The target was the fibroblast growth factor 8-like protein of Hydra vulgaris, possibly just one domain of it. The site combined a largely hydrophobic helical surface with neighbouring strands and loops, and the binder was a helical 64-residue minibinder. All structures and binding effects here are computational predictions, not measurements.

Target sequence: MDVKEIFISFVGFYIVNTYSEKNKIDYGDLIKEHWEKTYWTNLDNFNCVDNKIVSEKSVRLRSFNGNKFLQISKNKVRVSNIPLQNTNITIETIGHDLIRIKGCKANRYICFNEKSKLIVQENGDHDNCVFEEKFITSNIVCYKSKFKDWYLGIKDNGKIQRGNRILYSSKERETRLFFIEFI

Starting binder: SKEKALRQLKELLRLVKKGEKEFKESPEAYKKKRGLWFLKRGKIAEQQKSDREMVEKFIKEAEE

Predicted complex (target, then binder):
């Protein structure tokens, strides 16, 4: 296959895929691109304080793809189709873009175990309980483990996504996005 | 799908408008609630305007 045939094949493939993507626009990616272009360097003024709670906020995290709320009970992480007391979540800021996620009522932190399963723990001081908080807009957020390439997510079927699940398309990666609703 | 995208964009617009209302009513309460103590009010207002314009543009495009 000569270089000319390879080039023509790639261009044809790109045009077809671009046309198909125009007909199935992924607004999650467009919103993220907008935010990255317009995001002010406001966090540059943020003071980082290791291992100490800098601030707290009360939120509900609702899946971007559905009306599904992250729910934290005393014994496990759950999903609810309606807001409940256990969907009231405390986000504790412990450093620059570093947070812990705690059920307000349950008083339990969510953490990844060694197999990337999302579990609850009474003690949140473990490294596996630390997330990077990444705003896509002021109203859409993504949570990634600080120490692994593992993301918090709710699958379309309503089950909690394993942190190490590989997602191959932008559509599948929308399972990692949450509307953040401040209480 | 086009219908799903519109639902997501309209929900985002609802949240943007809710935030604008909360900010207008009490900028300091808004900042405290969101952990934005380090931001000036003018920068928050600029970001809110940018977000609203973006969402409204995308809704118009999705409806075409």

Each step was built on the reference, the best design so far. Mutated residues are the binder's, and the residues they touch are the target's.

The run began with Glu11→Met and Arg34→Trp. Glu11 had a salt bridge to Arg62 and lay against Phe179, while Arg34 rested on Phe182. The predicted consequence for binding was a large loss. No reliable pose emerged, perhaps because methionine cannot pair with a charge, though either mutation could be responsible.

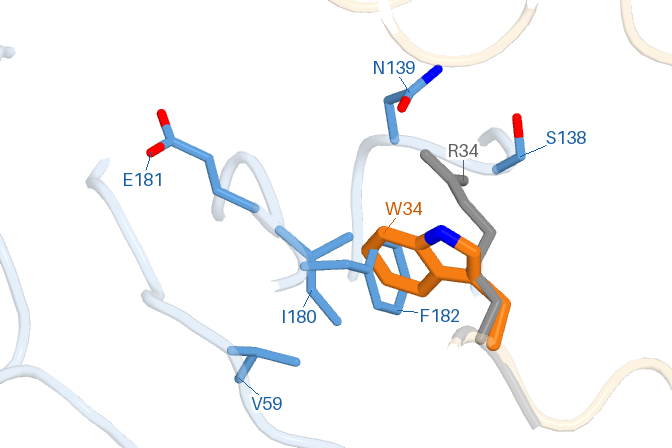
Arg34→Trp overlaid on the reference pose near target Ser138, Asn139 and Phe182, with the old side chain gray, the new one orange and target residues blue. Dashes in these pictures mark polar contacts in a single prediction; the text goes by what most predictions agree on, which may be fewer bonds.

Next came Glu46→Arg and Asp51→Asn. Glu46 had no regular partner, while Asp51 hydrogen-bonded to His34 and Ser138. Predicted affinity fell sharply, and the binder could not be placed with confidence. Asparagine keeps aspartate's shape but trades an acceptor for a donor and loses the charge, which may have upset those bonds.

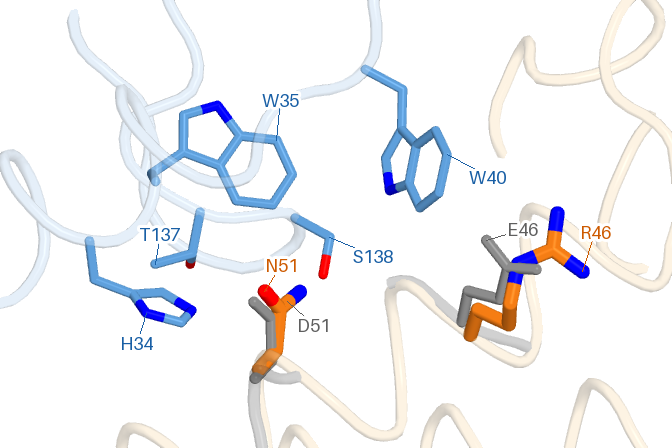
Asp51→Asn and Glu46→Arg overlaid on the reference pose, with target His34, Trp40 and Ser138.

Gln8→Trp came with Lys33→Tyr. Gln8 hydrogen-bonded to Asn65 and the Phe64 backbone, and Lys33 lay across Phe182 and Ile183. Modelled affinity afterwards was much reduced, with no dependable pose. Bulky rings may have fitted poorly where flexible polar chains had been.

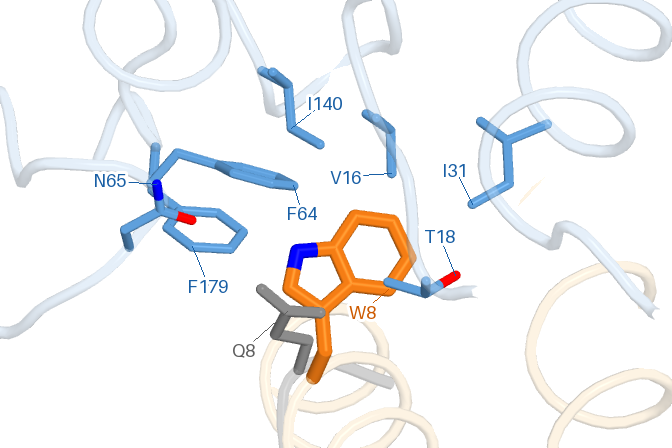
Gln8→Trp with target Phe64, Asn65 and Phe179.

The next step combined Ala5→Leu, Glu11→Thr, Arg34→Gly and Phe38→Lys. Ala5 grazed Tyr27, Phe38 had no lasting contact, and Glu11 and Arg34 still held Arg62 and Phe182 respectively. Binding was predicted to be far worse, and the pose was uncertain. Losing those two contacts is a plausible cause, but no mutation was isolated.

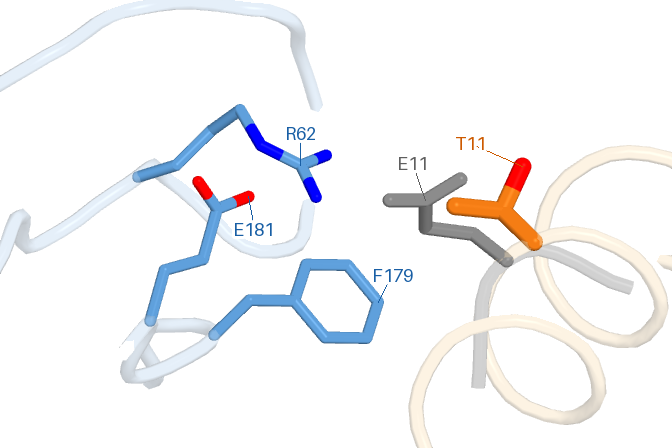
Glu11→Thr overlaid on the reference pose, with target Arg62, Phe179 and Glu181.

Phe38→Asp was paired with Glu61→Met. Phe38 was a loop residue without a steady partner, and Glu61 just brushed Tyr27. Predicted affinity went up, and this became the reference. Neither new side chain gained a contact, although binder Gln47 now packed against Tyr39. The local contacts did not explain the improvement.

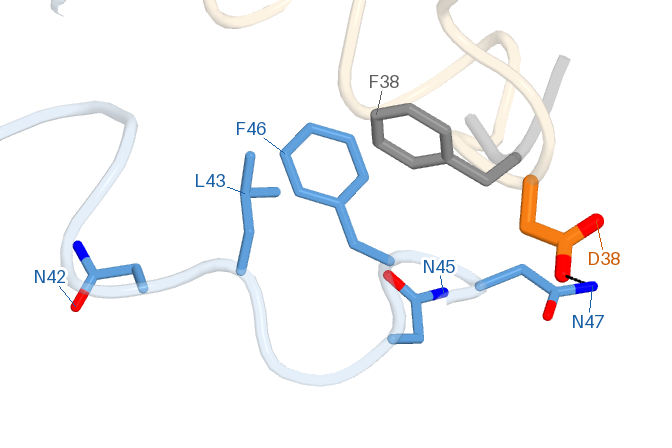
Phe38→Asp with target Asn42, Leu43 and Phe46.

Gln8→Glu and Phe58→Val followed. Gln8 bonded to Asn65 and the Phe64 backbone, and Phe58 leaned on Ile31. Computed affinity was greatly reduced, leaving no trustworthy pose. Glutamate cannot donate a hydrogen bond as glutamine does, and valine covers less hydrophobic surface than phenylalanine, so both were suspects.

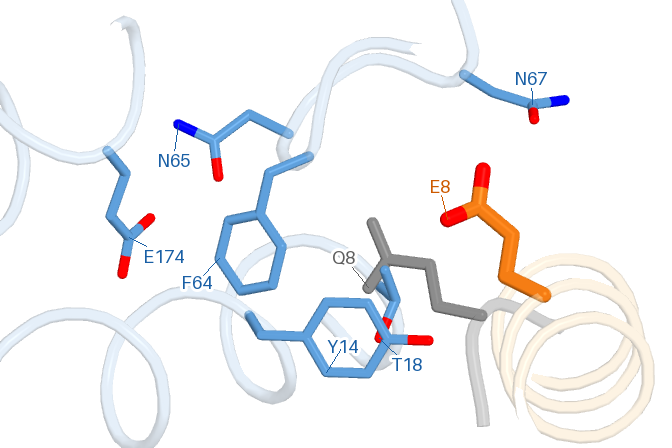
Gln8→Glu with target Phe64, Asn65 and Glu174.

Leu12→Ala was tried alone. Leu12 sat in the first helix, against Ile140 and Phe179. Binding improved in the prediction, and the variant became the reference. Alanine only skimmed those residues and binder Gln47 lost Tyr39, but binder Arg34 gained a hydrogen bond to Asn139. The smaller side chain may have let the binder settle more comfortably.

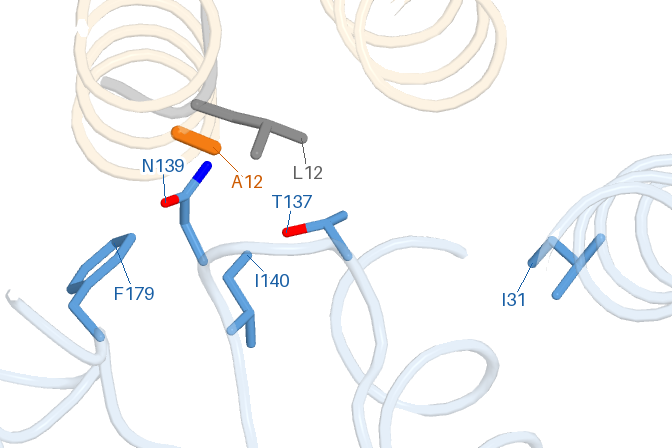
Leu12→Ala with target Asn139, Ile140 and Phe179.

Then came Lys2→Glu and Leu15→Trp. Lys2 had no consistent partner, while Leu15 nestled against Asn139 and Phe179. Predicted affinity dropped steeply, without a convincing pose. The fused rings of tryptophan may have been too wide, though the charge reversal could also have mattered.

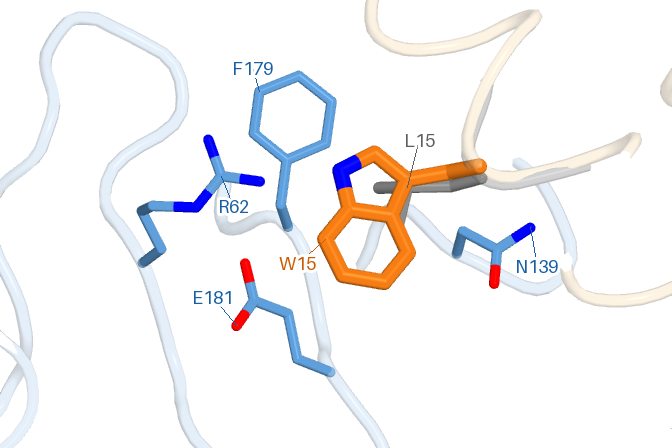
Leu15→Trp overlaid on the reference pose, with target Arg62, Asn139 and Phe179.

Arg14→Val, Arg34→Ile, Met54→Ile and Ala62→Val went in together. Arg14 sat near the like-charged target Arg62, and Arg34 bonded to Asn139 and the Ser138 backbone while resting on Phe182. Met54 touched Phe7 and His34, and Ala62 had no steady contact. Expected affinity was much lower, and the placement was unreliable. Isoleucine could not replace arginine's hydrogen bonds, which may have outweighed any relief from repulsion.

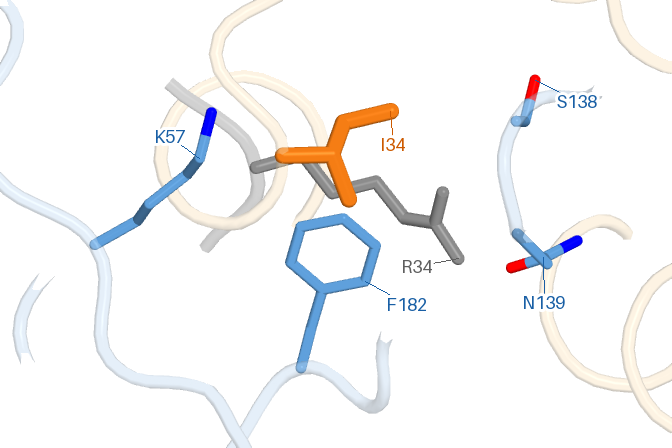
Arg34→Ile overlaid on the reference pose, with target Ser138, Asn139 and Phe182.

Another step combined Val16→Ile, Met54→Trp, Val55→Ile and Ala62→Val. Val16 grazed Asn139, Met54 lay on Phe7 and His34, and the other two had no regular partners. The predicted effect on binding was a large gain, making this the reference.

Trp54 spread over Phe7, Ile31, His34, Ile136 and Thr137, and hydrogen-bonded to the Leu30 backbone. Ile55 reached Thr137 and binder Met61 now packed on Leu30, while Ile16 and Val62 made only glancing contacts. A broad ring with an NH donor seems well suited to this patch, but the credit belongs to the four mutations together.

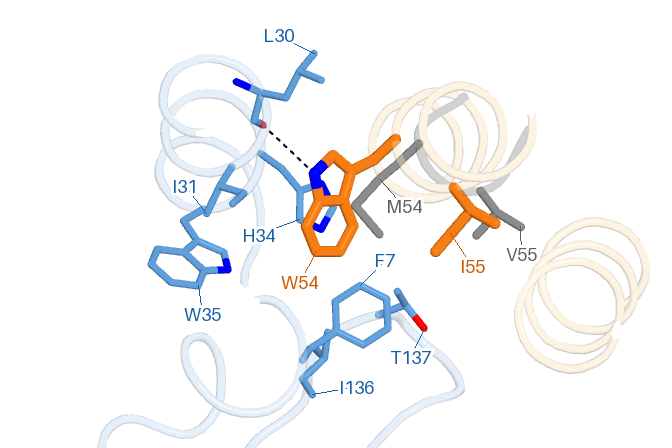
Met54→Trp and Val55→Ile with target Phe7, Leu30, Ile31, His34, Ile136 and Thr137.

Leu39→Ser and Lys40→Arg changed the binder's loop, where Leu39 rested on target Tyr39 and Lys40 had no stable partner. Predicted affinity went down. Arg40 reached Asp44, but Ser39 kept no steady contact, suggesting that the new contact did not repay the lost hydrophobic one.

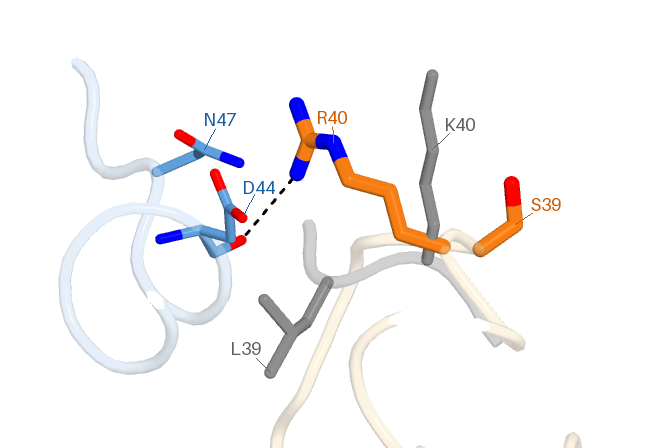
Leu39→Ser and Lys40→Arg with target Asp44 and Asn47, the old binder overlaid on the new pose.

Leu9→Met came with Leu15→Tyr. Leu9 by then had no lasting contact, and Leu15 lay against Asn139 and Phe179. Modelled affinity was about unchanged, so the reference stayed. Met9 reached Phe10, and Tyr15 kept leucine's partners while hydrogen-bonding to Arg62 and Glu181. However, binder Trp54 and Met61 lost their bond and packing with Leu30, so gains and losses may have cancelled.

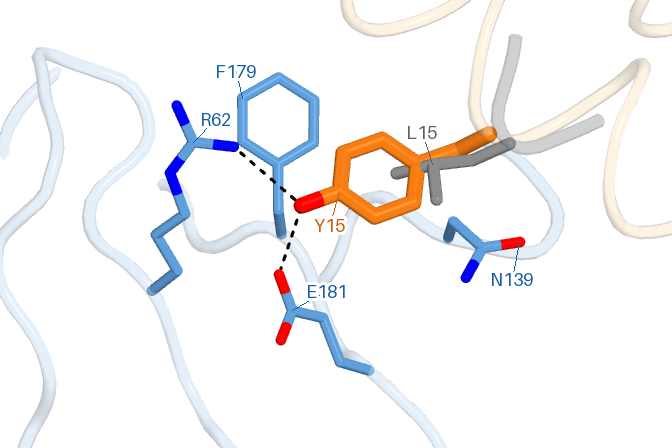
Leu15→Tyr with target Arg62, Asn139, Phe179 and Glu181.

Next were Ala12→Trp, Leu15→His, Trp37→Val and Asp51→Met. Ala12 skimmed Ile140 and Phe179, Leu15 touched Asn139 and Phe179, and Trp37 lay on Asn42 and Val54. Asp51 hydrogen-bonded to His34, Trp40 and the Ser138 backbone. Binding was predicted to worsen greatly, and no credible pose remained. Crowding at position 12, lost packing at 37 and the broken polar network at 51 were all possible causes.

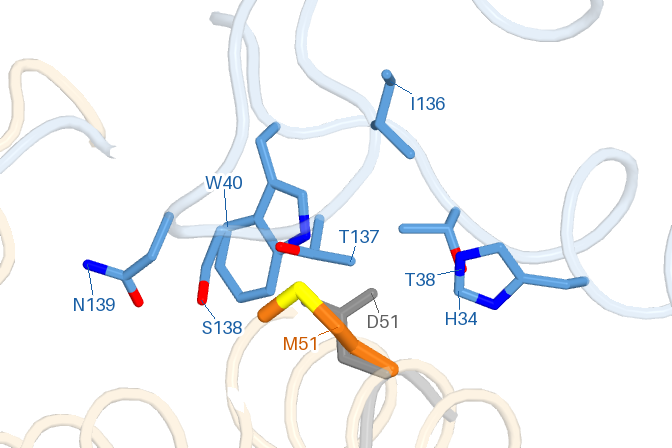
Asp51→Met overlaid on the reference pose, with target His34, Trp40, Thr137 and Ser138.

Arg34→Ala was paired with Glu64→Asp. Arg34 bonded to the Ser138 backbone and lay along Phe182, while terminal Glu64 had no steady partner. Predicted affinity fell a long way, and the pose was doubtful. Since the terminal mutation was conservative, losing arginine's reach and donors was the likelier cause.

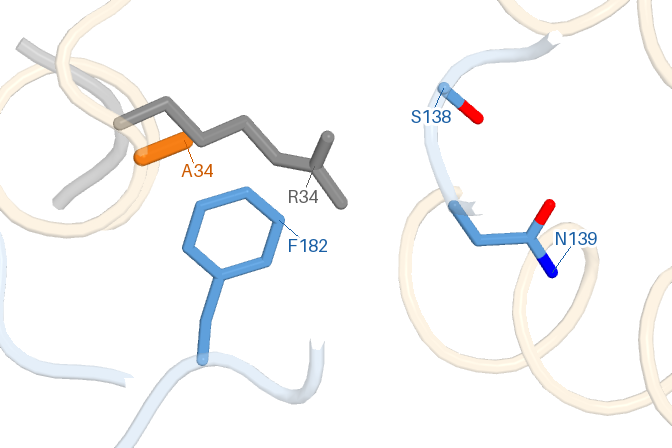
Arg34→Ala with target Ser138, Asn139 and Phe182.

Ile44→Phe and Gln47→Ile altered the third helix. Both old residues lay against target Trp40, and Gln47 also touched Thr38 and bonded to the Tyr39 backbone. Computed affinity was sharply reduced. The binder shifted, with both new side chains meeting Phe46 and Ile47 also touching Leu43, while binder Asp51 lost His34. The added hydrophobic surface apparently favored another placement at the expense of polar anchors.

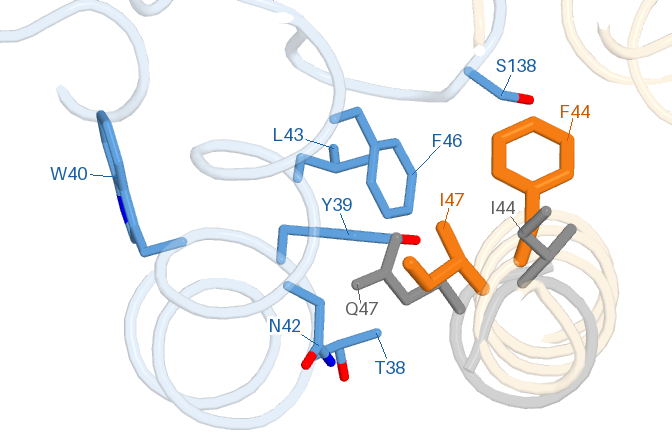
Gln47→Ile and Ile44→Phe with target Tyr39, Trp40, Leu43 and Phe46.

The best design overall carried Leu12→Ala, Val16→Ile, Phe38→Asp, Met54→Trp, Val55→Ile, Glu61→Met and Ala62→Val. It was predicted to bind far better than the start, with a confidently modelled interface.

Final binder: SKEKALRQLKEALRLIKKGEKEFKESPEAYKKKRGLWDLKRGKIAEQQKSDREWIEKFIKMVEE

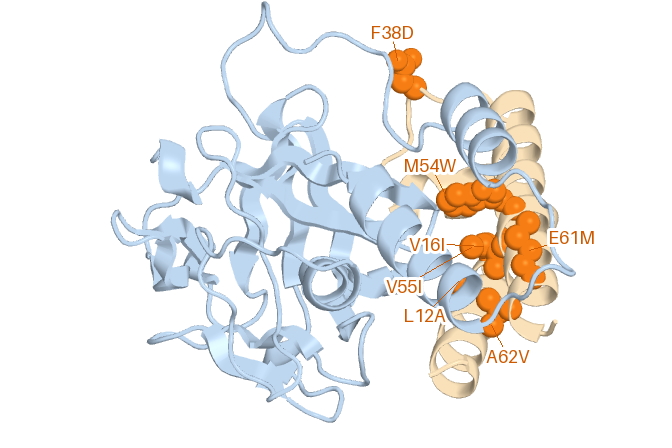
The final complex, with the target pale blue, the binder pale orange and side chains differing from the start as orange spheres.

Against this target, the predictions favored a hydrophobic face on the binder's third helix. Trp54, Ile55, Phe58 and Met61 together covered target Phe7, Val11, Ile15, Leu30, Ile31 and Thr137. Beside it they favored polar anchors, with binder Asp51 bonding to target His34, Trp40 and Ser138, and binder Gln47 to the Tyr39 backbone. In the loop, Trp37 and Leu39 supplied packing.

Elsewhere on the binder, they favored a small side chain at 12, leucine at 15 (with tyrosine tolerated), Gln8 against target Phe64, Glu11 opposite target Arg62, and Arg34 spanning target Ser138 and Phe182. Every variant that replaced Gln8, Glu11, Arg34, Gln47 or Asp51 was predicted to bind far worse, though always with other mutations present. The thing to avoid, on these predictions, was trading away those polar anchors, whether for hydrophobic bulk, a smaller residue or a look-alike with a different charge.